A binder for this site on a response regulator receiver protein from Desulfonatronovibrionaceae faces mixed chemistry. Hydrophobic side chains project from a helix, right beside loops with polar and charged groups that are costly to take out of water unless they gain new partners.

The target sequence: MARVLIVEDSVFQRTILKRIVQQSGHEAVEAASGREGLRKIDELQPDLILLDLLMPDINGFQVLQVLESKHVKTPVVVVTADVQETTRQKCQEHGVVELVNKPVNDEKMFEVLNNHLGSR

The starting minibinder, 92 residues long: SEEAERKERARNPMALQQTYKGLMDKLDSGEIKSAILEIEFKVTPGPNADSHMEELKKLTEAFKEDVNKKFGSRAKVTREGRRLTLEIEIFQ

The predicted pose of the binder on its target:
Amino acid sequence: MARVLIVEDSVFQRTILKRIVQQSGHEAVEAASGREGLRKIDELQPDLILLDLLMPDINGFQVLQVLESKHVKTPVVVVTADVQETTRQKCQEHGVVELVNKPVNDEKMFEVLNNHLGSR
Amino acid sequence: SEEAERKERARNPMALQQTYKGLMDKLDSGEIKSAILEIEFKVTPGPNADSHMEELKKLTEAFKEDVNKKFGSRAKVTREGRRLTLEIEIFQ
């Protein structure tokens, strides 16, 4: 069992991601904003982060920049509706381990969680 | 007002997510001023039926909460539990 932090401002989207994380046998912790996400990363030191890029307070790239400046090693999986190729390139530059497009496919997300939490 | 109203039906999780985004974008842009969303998941009778229904209720409430969050007092959102239907209206 691992702790997965979900950083997503949409209650609807967090509900979907929470179900998937719990069905994978892991603990889901939620953050409704980028700032709350950063605080909970410091407090809880999750084993993996699911991060949305499109958030109203600070966007996901700003979150990634803060994590880099603090040398946070936690794997980050980006889950976003932004399908632009420049977005994928920027995620790779920030060391994001996987980018998953919305709408979220259950089986794909199970695979992603297994790959990055089971990497022992 | 029927021409400005959008009726949608979501029958699986992928379709539900696409419907959610499509309706939210159109309501936000003003392309439509009202929507009826029927969230219809296959619910298999049996020992897990209550758990499946509870999950569908959670998703319906989450959708309603996101509409209220985005539009505030401009939104009227009602839920009919029998079909997990959301009726959304955005006022000027």

All structures and changes in binding described here come from computation, not experiment.

The binder initially presents two helices. Its Leu16, Tyr20, Leu59, Ala62 and Phe63 surround target Phe12, while its Asp66 hydrogen-bonds to target Ser10 and the backbone of target Val11 and Phe12. Binder Gln17 hydrogen-bonds to the backbone of target Val104, and binder Glu55 forms a salt bridge with target Arg19. Each design is built on and compared with the best one so far, called the reference.

The first design combines p.Leu59Tyr and p.Ala62Gln, and predicted affinity falls sharply. In the reference, Leu59 rests against target Phe12 and Thr15, and Ala62 against target Val11 and Phe12. Both replacements are larger and more polar, so they may crowd this patch. The new complex cannot be modelled reliably, which leaves their contacts unknown.

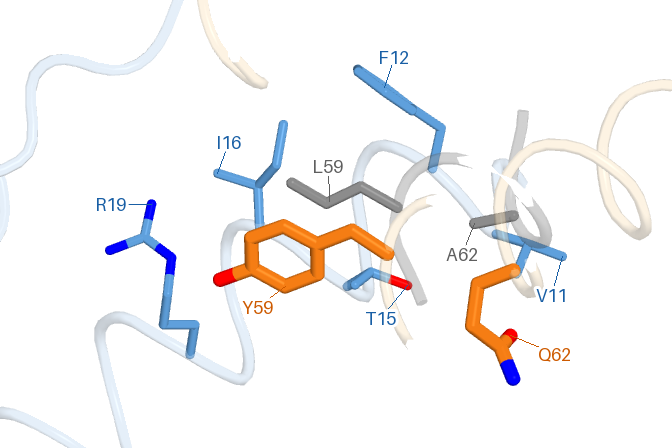
Binder p.Leu59Tyr and p.Ala62Gln are overlaid on the reference near target Val11, Phe12 and Thr15, with old side chains gray, new ones orange and target residues blue. Throughout, dashed lines are the polar contacts of just the one model drawn; a bond that most other predictions lack is treated as absent in the text.

With p.Thr19Arg and p.Ala62Gly, predicted affinity is about unchanged, and the reference stays. Binder position 19 makes no lasting target contact in either form. Gly62 only grazes target Val11 and Phe12, and binder Gln18 loses its contact with target Pro103. The alanine methyl group therefore seems to contribute little.

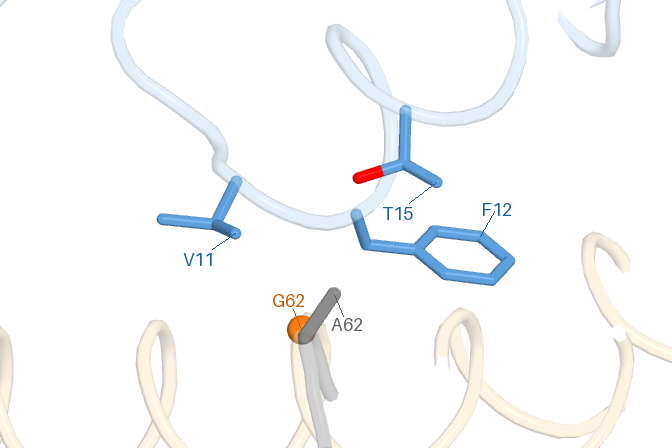
Binder p.Ala62Gly is shown with target Val11, Phe12 and Thr15.

The pair p.Glu65Tyr and p.Lys69Leu is predicted to impair binding severely. Binder Glu65 lies against target Val11, and binder Lys69 hydrogen-bonds to the backbone of target Asp9. No dependable placement emerges for this design. A leucine side chain cannot supply that hydrogen bond, and tyrosine may fit poorly, so either could be responsible.

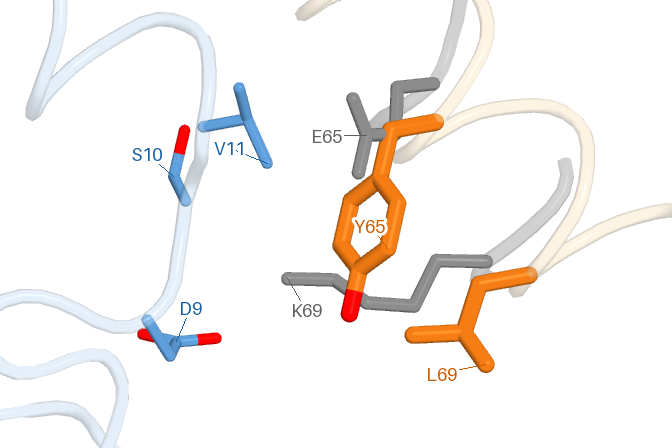
Binder p.Glu65Tyr and p.Lys69Leu are overlaid on the reference beside target Asp9, Ser10 and Val11.

Combining p.Met14Leu, p.Leu59Ile, p.Ala62Gln and p.Lys69Tyr makes predicted affinity fall steeply. Binder Met14 normally touches target Pro103 and Asn105, while the other three positions face the target stretch from Asp9 to Thr15. Even leucine to isoleucine changes shape, moving the branch nearer the backbone. With both helices altered and the binding geometry uncertain, no single cause can be assigned.

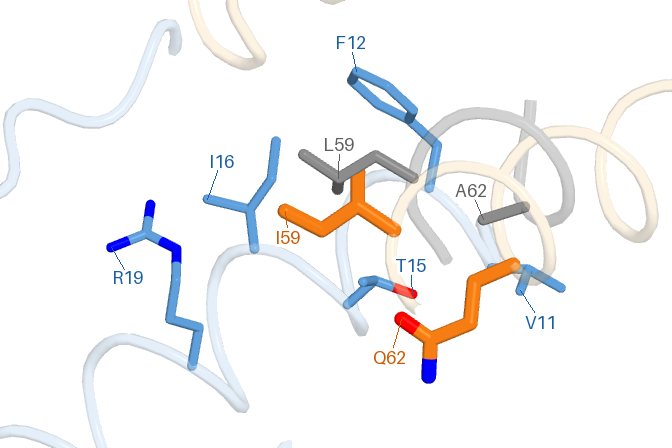
An overlay on the reference shows binder p.Leu59Ile and p.Ala62Gln near target Val11, Phe12 and Thr15.

Next come p.Leu59Ala and p.Glu65Asp, which are predicted to impair binding greatly. Both shorten side chains that touch the target: Leu59 reaches target Phe12 and Thr15, and Glu65 reaches target Val11. The model finds no convincing arrangement, but lost hydrophobic coverage is a plausible explanation.

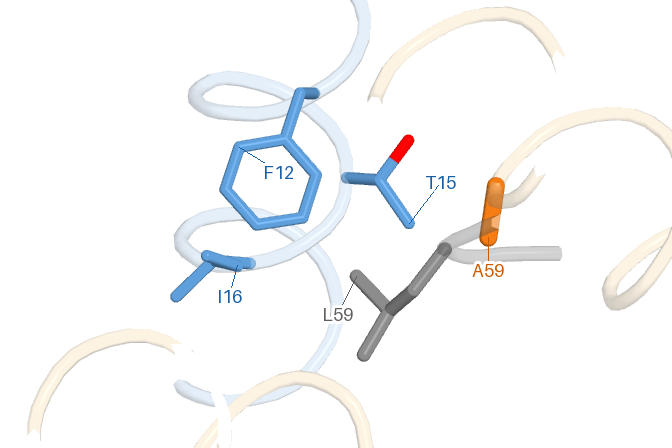
Binder p.Leu59Ala appears with target Phe12, Thr15 and Ile16.

For p.Lys58Ile with p.Ala62Ile, the fall in predicted affinity is large. Binder Lys58 only brushes target Thr15, whereas Ala62 sits directly against target Val11 and Phe12. The new contacts are unresolved. Isoleucine matches these neighbours in hydrophobicity, but its branched side chain may need more room than position 62 offers.

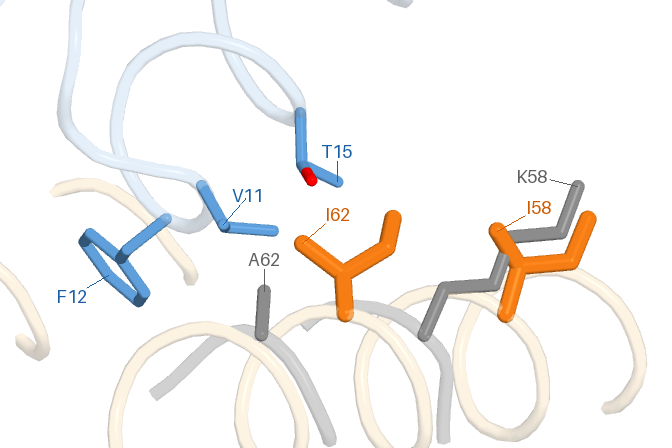
Binder p.Lys58Ile and p.Ala62Ile are superimposed on the reference by target Val11, Phe12 and Thr15.

A design carrying p.Leu16Arg and p.Ala62Val is predicted to impair binding strongly. Both original residues touch target Phe12, and the altered binder cannot be placed with confidence. Arginine would bring a charge into a hydrophobic cluster, while valine would add bulk where the helices approach closely. Either might disturb the fit around the ring.

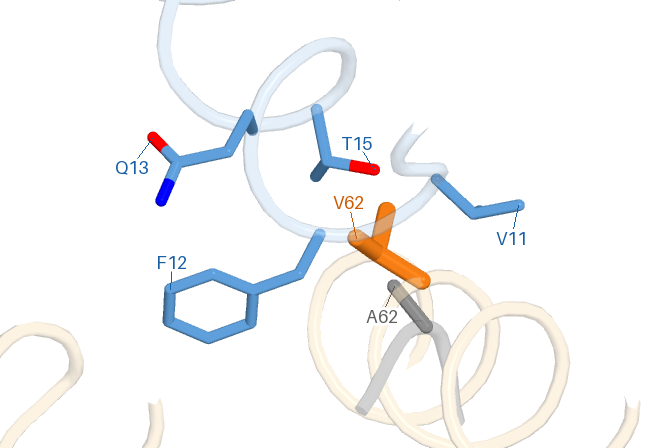
Binder p.Ala62Val is overlaid on the reference near target Val11, Phe12, Gln13 and Thr15.

With p.Tyr20Met and p.Arg79Phe, predicted affinity rises, and this design becomes the reference. Met20 keeps the tyrosine's contact with target Phe12 but gives up its hydrogen bond to target Ser10. Flexible methionine may settle more easily against the ring. Binder position 79, on a strand, has no persistent target contact before or after, so the contacts cannot explain any share it has in the gain.

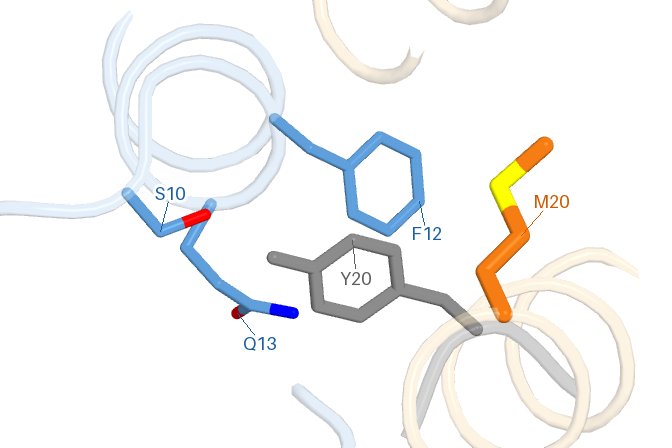
Binder p.Tyr20Met is shown with target Ser10, Phe12 and Gln13.

Introducing p.Glu55Gln and p.Asp66Asn causes predicted affinity to fall sharply. Each swaps an acid for an amide of similar size, and no trustworthy complex results. Gln55 cannot form the salt bridge with target Arg19. Binder Asp66 meets the start of a target helix, where exposed backbone NH groups suit a carboxylate, and asparagine probably serves them less well.

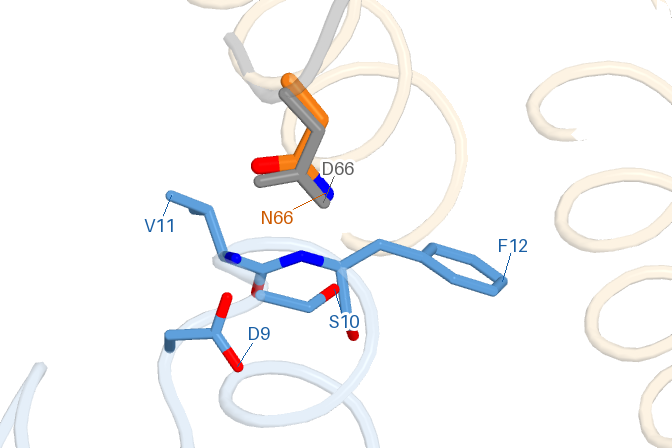
An overlay on the reference places binder p.Asp66Asn beside target Ser10, Val11 and Phe12.

The substitutions p.Ala62Asn and p.Asp66Tyr are predicted to impair binding badly. In this reference, Ala62 nestles against target Val11, Phe12 and Thr15, one helical turn from the hydrogen bonds of binder Asp66. The new geometry is uncertain, but a polar amide in that tight space and a bulky ring replacing the carboxylate could both be costly.

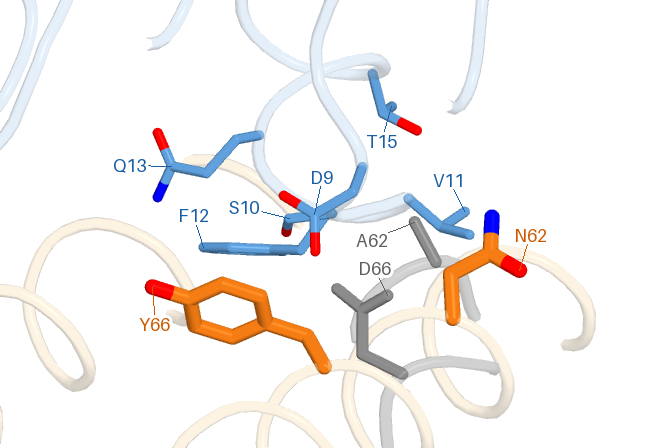
Binder p.Ala62Asn and p.Asp66Tyr appear with target Ser10, Val11, Phe12 and Thr15.

Pairing p.Met20Tyr with p.Phe63Leu is predicted to improve binding, and both are carried forward. The restored Tyr20 only skims target Phe12, while Leu63 keeps the contact that phenylalanine made with it. Binder Ala10 gains contact with target Asp106 and binder Leu59 with target Ile16, while binder Ala62 loses target Phe12. The smaller leucine may let the helices reseat, although its effect is not isolated. Methionine at binder position 20 is evidently not essential.

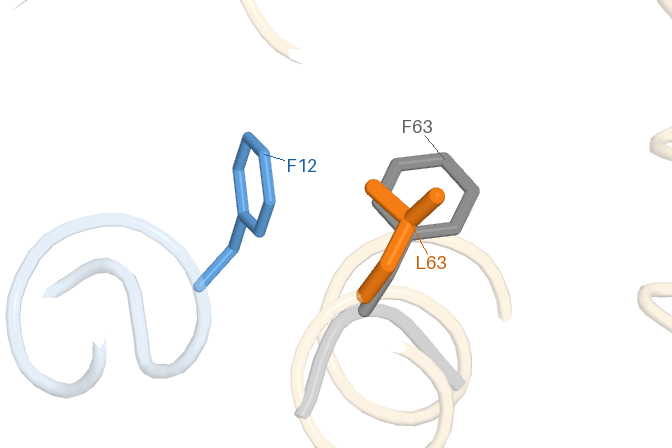
Binder p.Phe63Leu is shown next to target Phe12.

When p.Glu55Lys accompanies p.Asp66Tyr, predicted affinity falls a long way. Lysine would face target Arg19 with a like charge in place of a salt bridge. Tyrosine is unlikely to reproduce the aspartate's hydrogen bonds to target Ser10 and the adjoining backbone. Both explanations are inferred from the reference, because this design has no reliable docked structure.

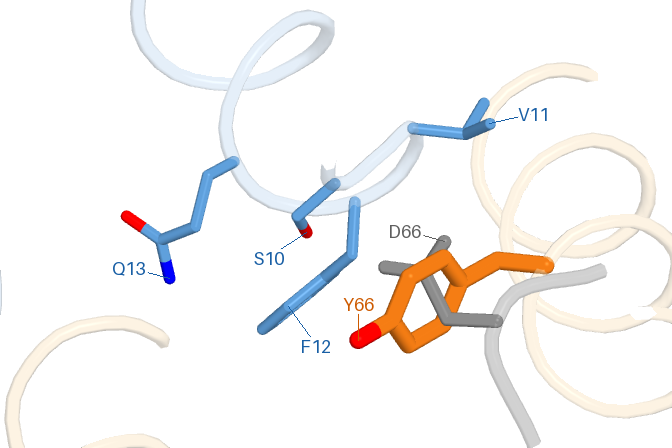
Binder p.Asp66Tyr is superimposed on the reference near target Ser10, Val11 and Phe12.

Together, p.Leu59Val and p.Leu63Trp are predicted to impair binding severely. Leu59 now spans target Phe12, Thr15 and Ile16, and Leu63 also touches target Phe12. Where the replacements would sit is unclear. Valine may be too short to span that surface, and tryptophan too large for the space beside the ring.

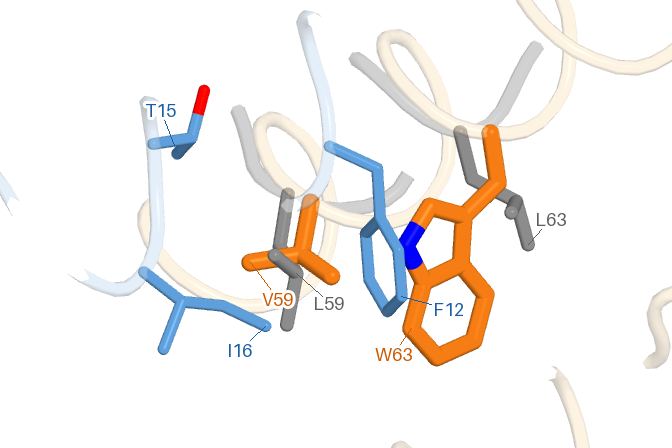
Binder p.Leu59Val and p.Leu63Trp are overlaid on the reference with target Phe12, Thr15 and Ile16.

The design with p.Gln17Arg and p.Leu59Phe shows a large fall in predicted affinity. Binder Gln17 fits among target Phe12, Ile16, Pro103 and Val104, hydrogen-bonding to the backbone of the last. A longer, charged arginine may not fit there, and phenylalanine may crowd the patch that Leu59 covers. The modelled complex is too uncertain to distinguish these possibilities.

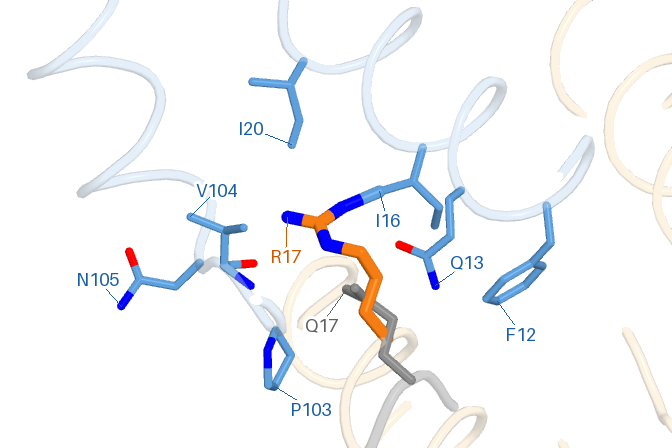
Binder p.Gln17Arg appears among target Phe12, Ile16, Pro103 and Val104.

With p.Arg6Val, p.Leu16Ile, p.Gln17Val and p.Ala62Tyr, predicted affinity falls steeply. The binder adopts a different placement. Its position 6 loses contact with target Phe110, though its Ile16 still touches target Phe12. Val17 lies against target Thr15 and Ile16, without glutamine's hydrogen bond. Tyr62 leaves target Val11 and Thr15 for target Gln13, Ile16, Lys102 and Pro103, and hydrogen-bonds to the backbone of target Val104. These new contacts apparently do not compensate for the lost arrangement.

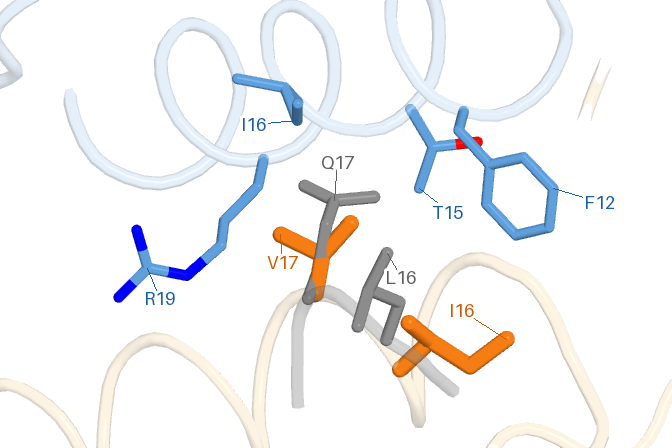
Binder p.Leu16Ile and p.Gln17Val are shown near target Phe12, Thr15 and Ile16, with the reference binder overlaid on this design.

With p.Pro13Val, p.Thr19Arg, p.Lys33Arg and p.Arg74Lys, predicted affinity rises, and all four enter the reference. Binder Pro13 scarcely reaches target Arg19, whereas Val13 settles against target Ile16. Binder Tyr20 regains its contact with target Phe12, while binder Ala10 and Gln17 stop packing against target Asp106 and Val104, respectively. Valine may help by extending the hydrophobic surface and restoring a backbone NH in the helix. The other three positions make no sustained target contact, but their contribution cannot be excluded.

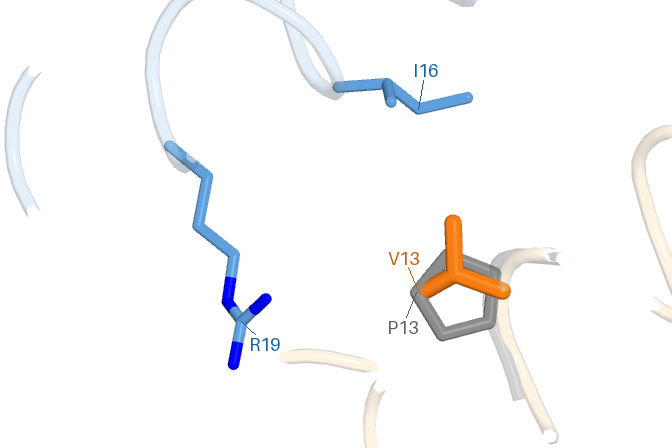
Binder p.Pro13Val is shown with target Ile16 and Arg19.

The combination of p.Tyr20Gln and p.Asp66Asn is predicted to impair binding greatly. Gln20 still touches target Phe12, and Asn66 still hydrogen-bonds to target Ser10. However, the bonds to the backbone of target Val11 and Phe12 disappear. Packing shifts too: binder Val13 trades target Ile16 for target Arg19, and binder Leu59 trades target Phe12 for Thr15. Losing the carboxylate at the helix end is a likely cause, though a polar glutamine beside the ring may add to the cost.

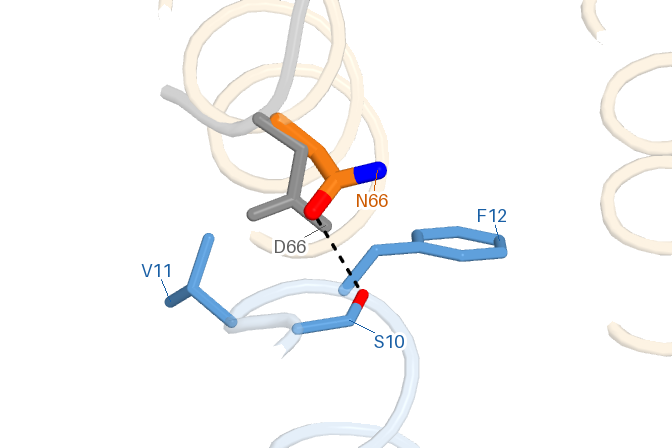
Binder p.Asp66Asn appears beside target Ser10, Val11 and Phe12.

The best design overall carries p.Pro13Val, p.Thr19Arg, p.Lys33Arg, p.Phe63Leu, p.Arg74Lys and p.Arg79Phe. Its predicted affinity is far above that of the start, and its interface is modelled with confidence.

Its sequence: SEEAERKERARNVMALQQRYKGLMDKLDSGEIRSAILEIEFKVTPGPNADSHMEELKKLTEALKEDVNKKFGSKAKVTFEGRRLTLEIEIFQ

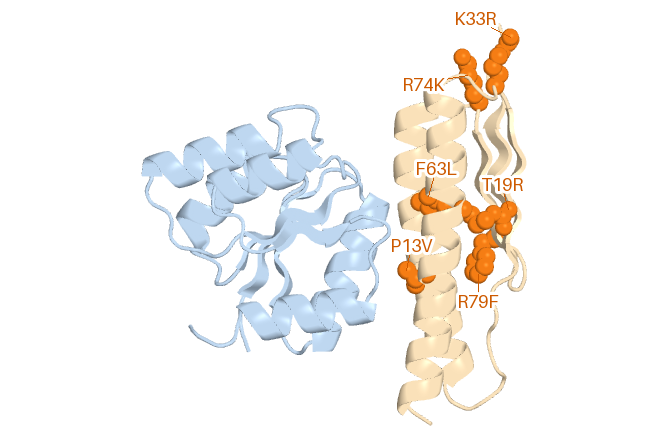
The whole final complex has the target in pale blue and the binder in pale orange, with side chains that differ from the start as orange spheres.

The predictions favor a closely fitted hydrophobic cradle for target Phe12, built from binder Leu16, Leu59 and Leu63, with tyrosine or methionine at position 20. Binder Val13 extends that surface to target Ile16, and binder Met14 covers target Pro103 and Asn105. Binder position 62 does best when small, as alanine or glycine.

Around this core, the predictions favor binder Asp66 capping the target helix at Val11 and Phe12, and binder Gln17 bonding to the backbone of target Val104. Complementary charges complete the interface, with binder Glu55 opposite target Arg19 and binder Arg6 opposite target Asp106.

They disfavor enlarging binder position 62, replacing its Leu59 or Gln17, removing the negative charge at 55 or 66, and putting arginine at 16 or tryptophan at 63. Designs that alter binder Glu65 or Lys69 also fare poorly. Because every design changes several residues, these warnings are firmest where the pattern recurs most, at binder positions 59, 62 and 66.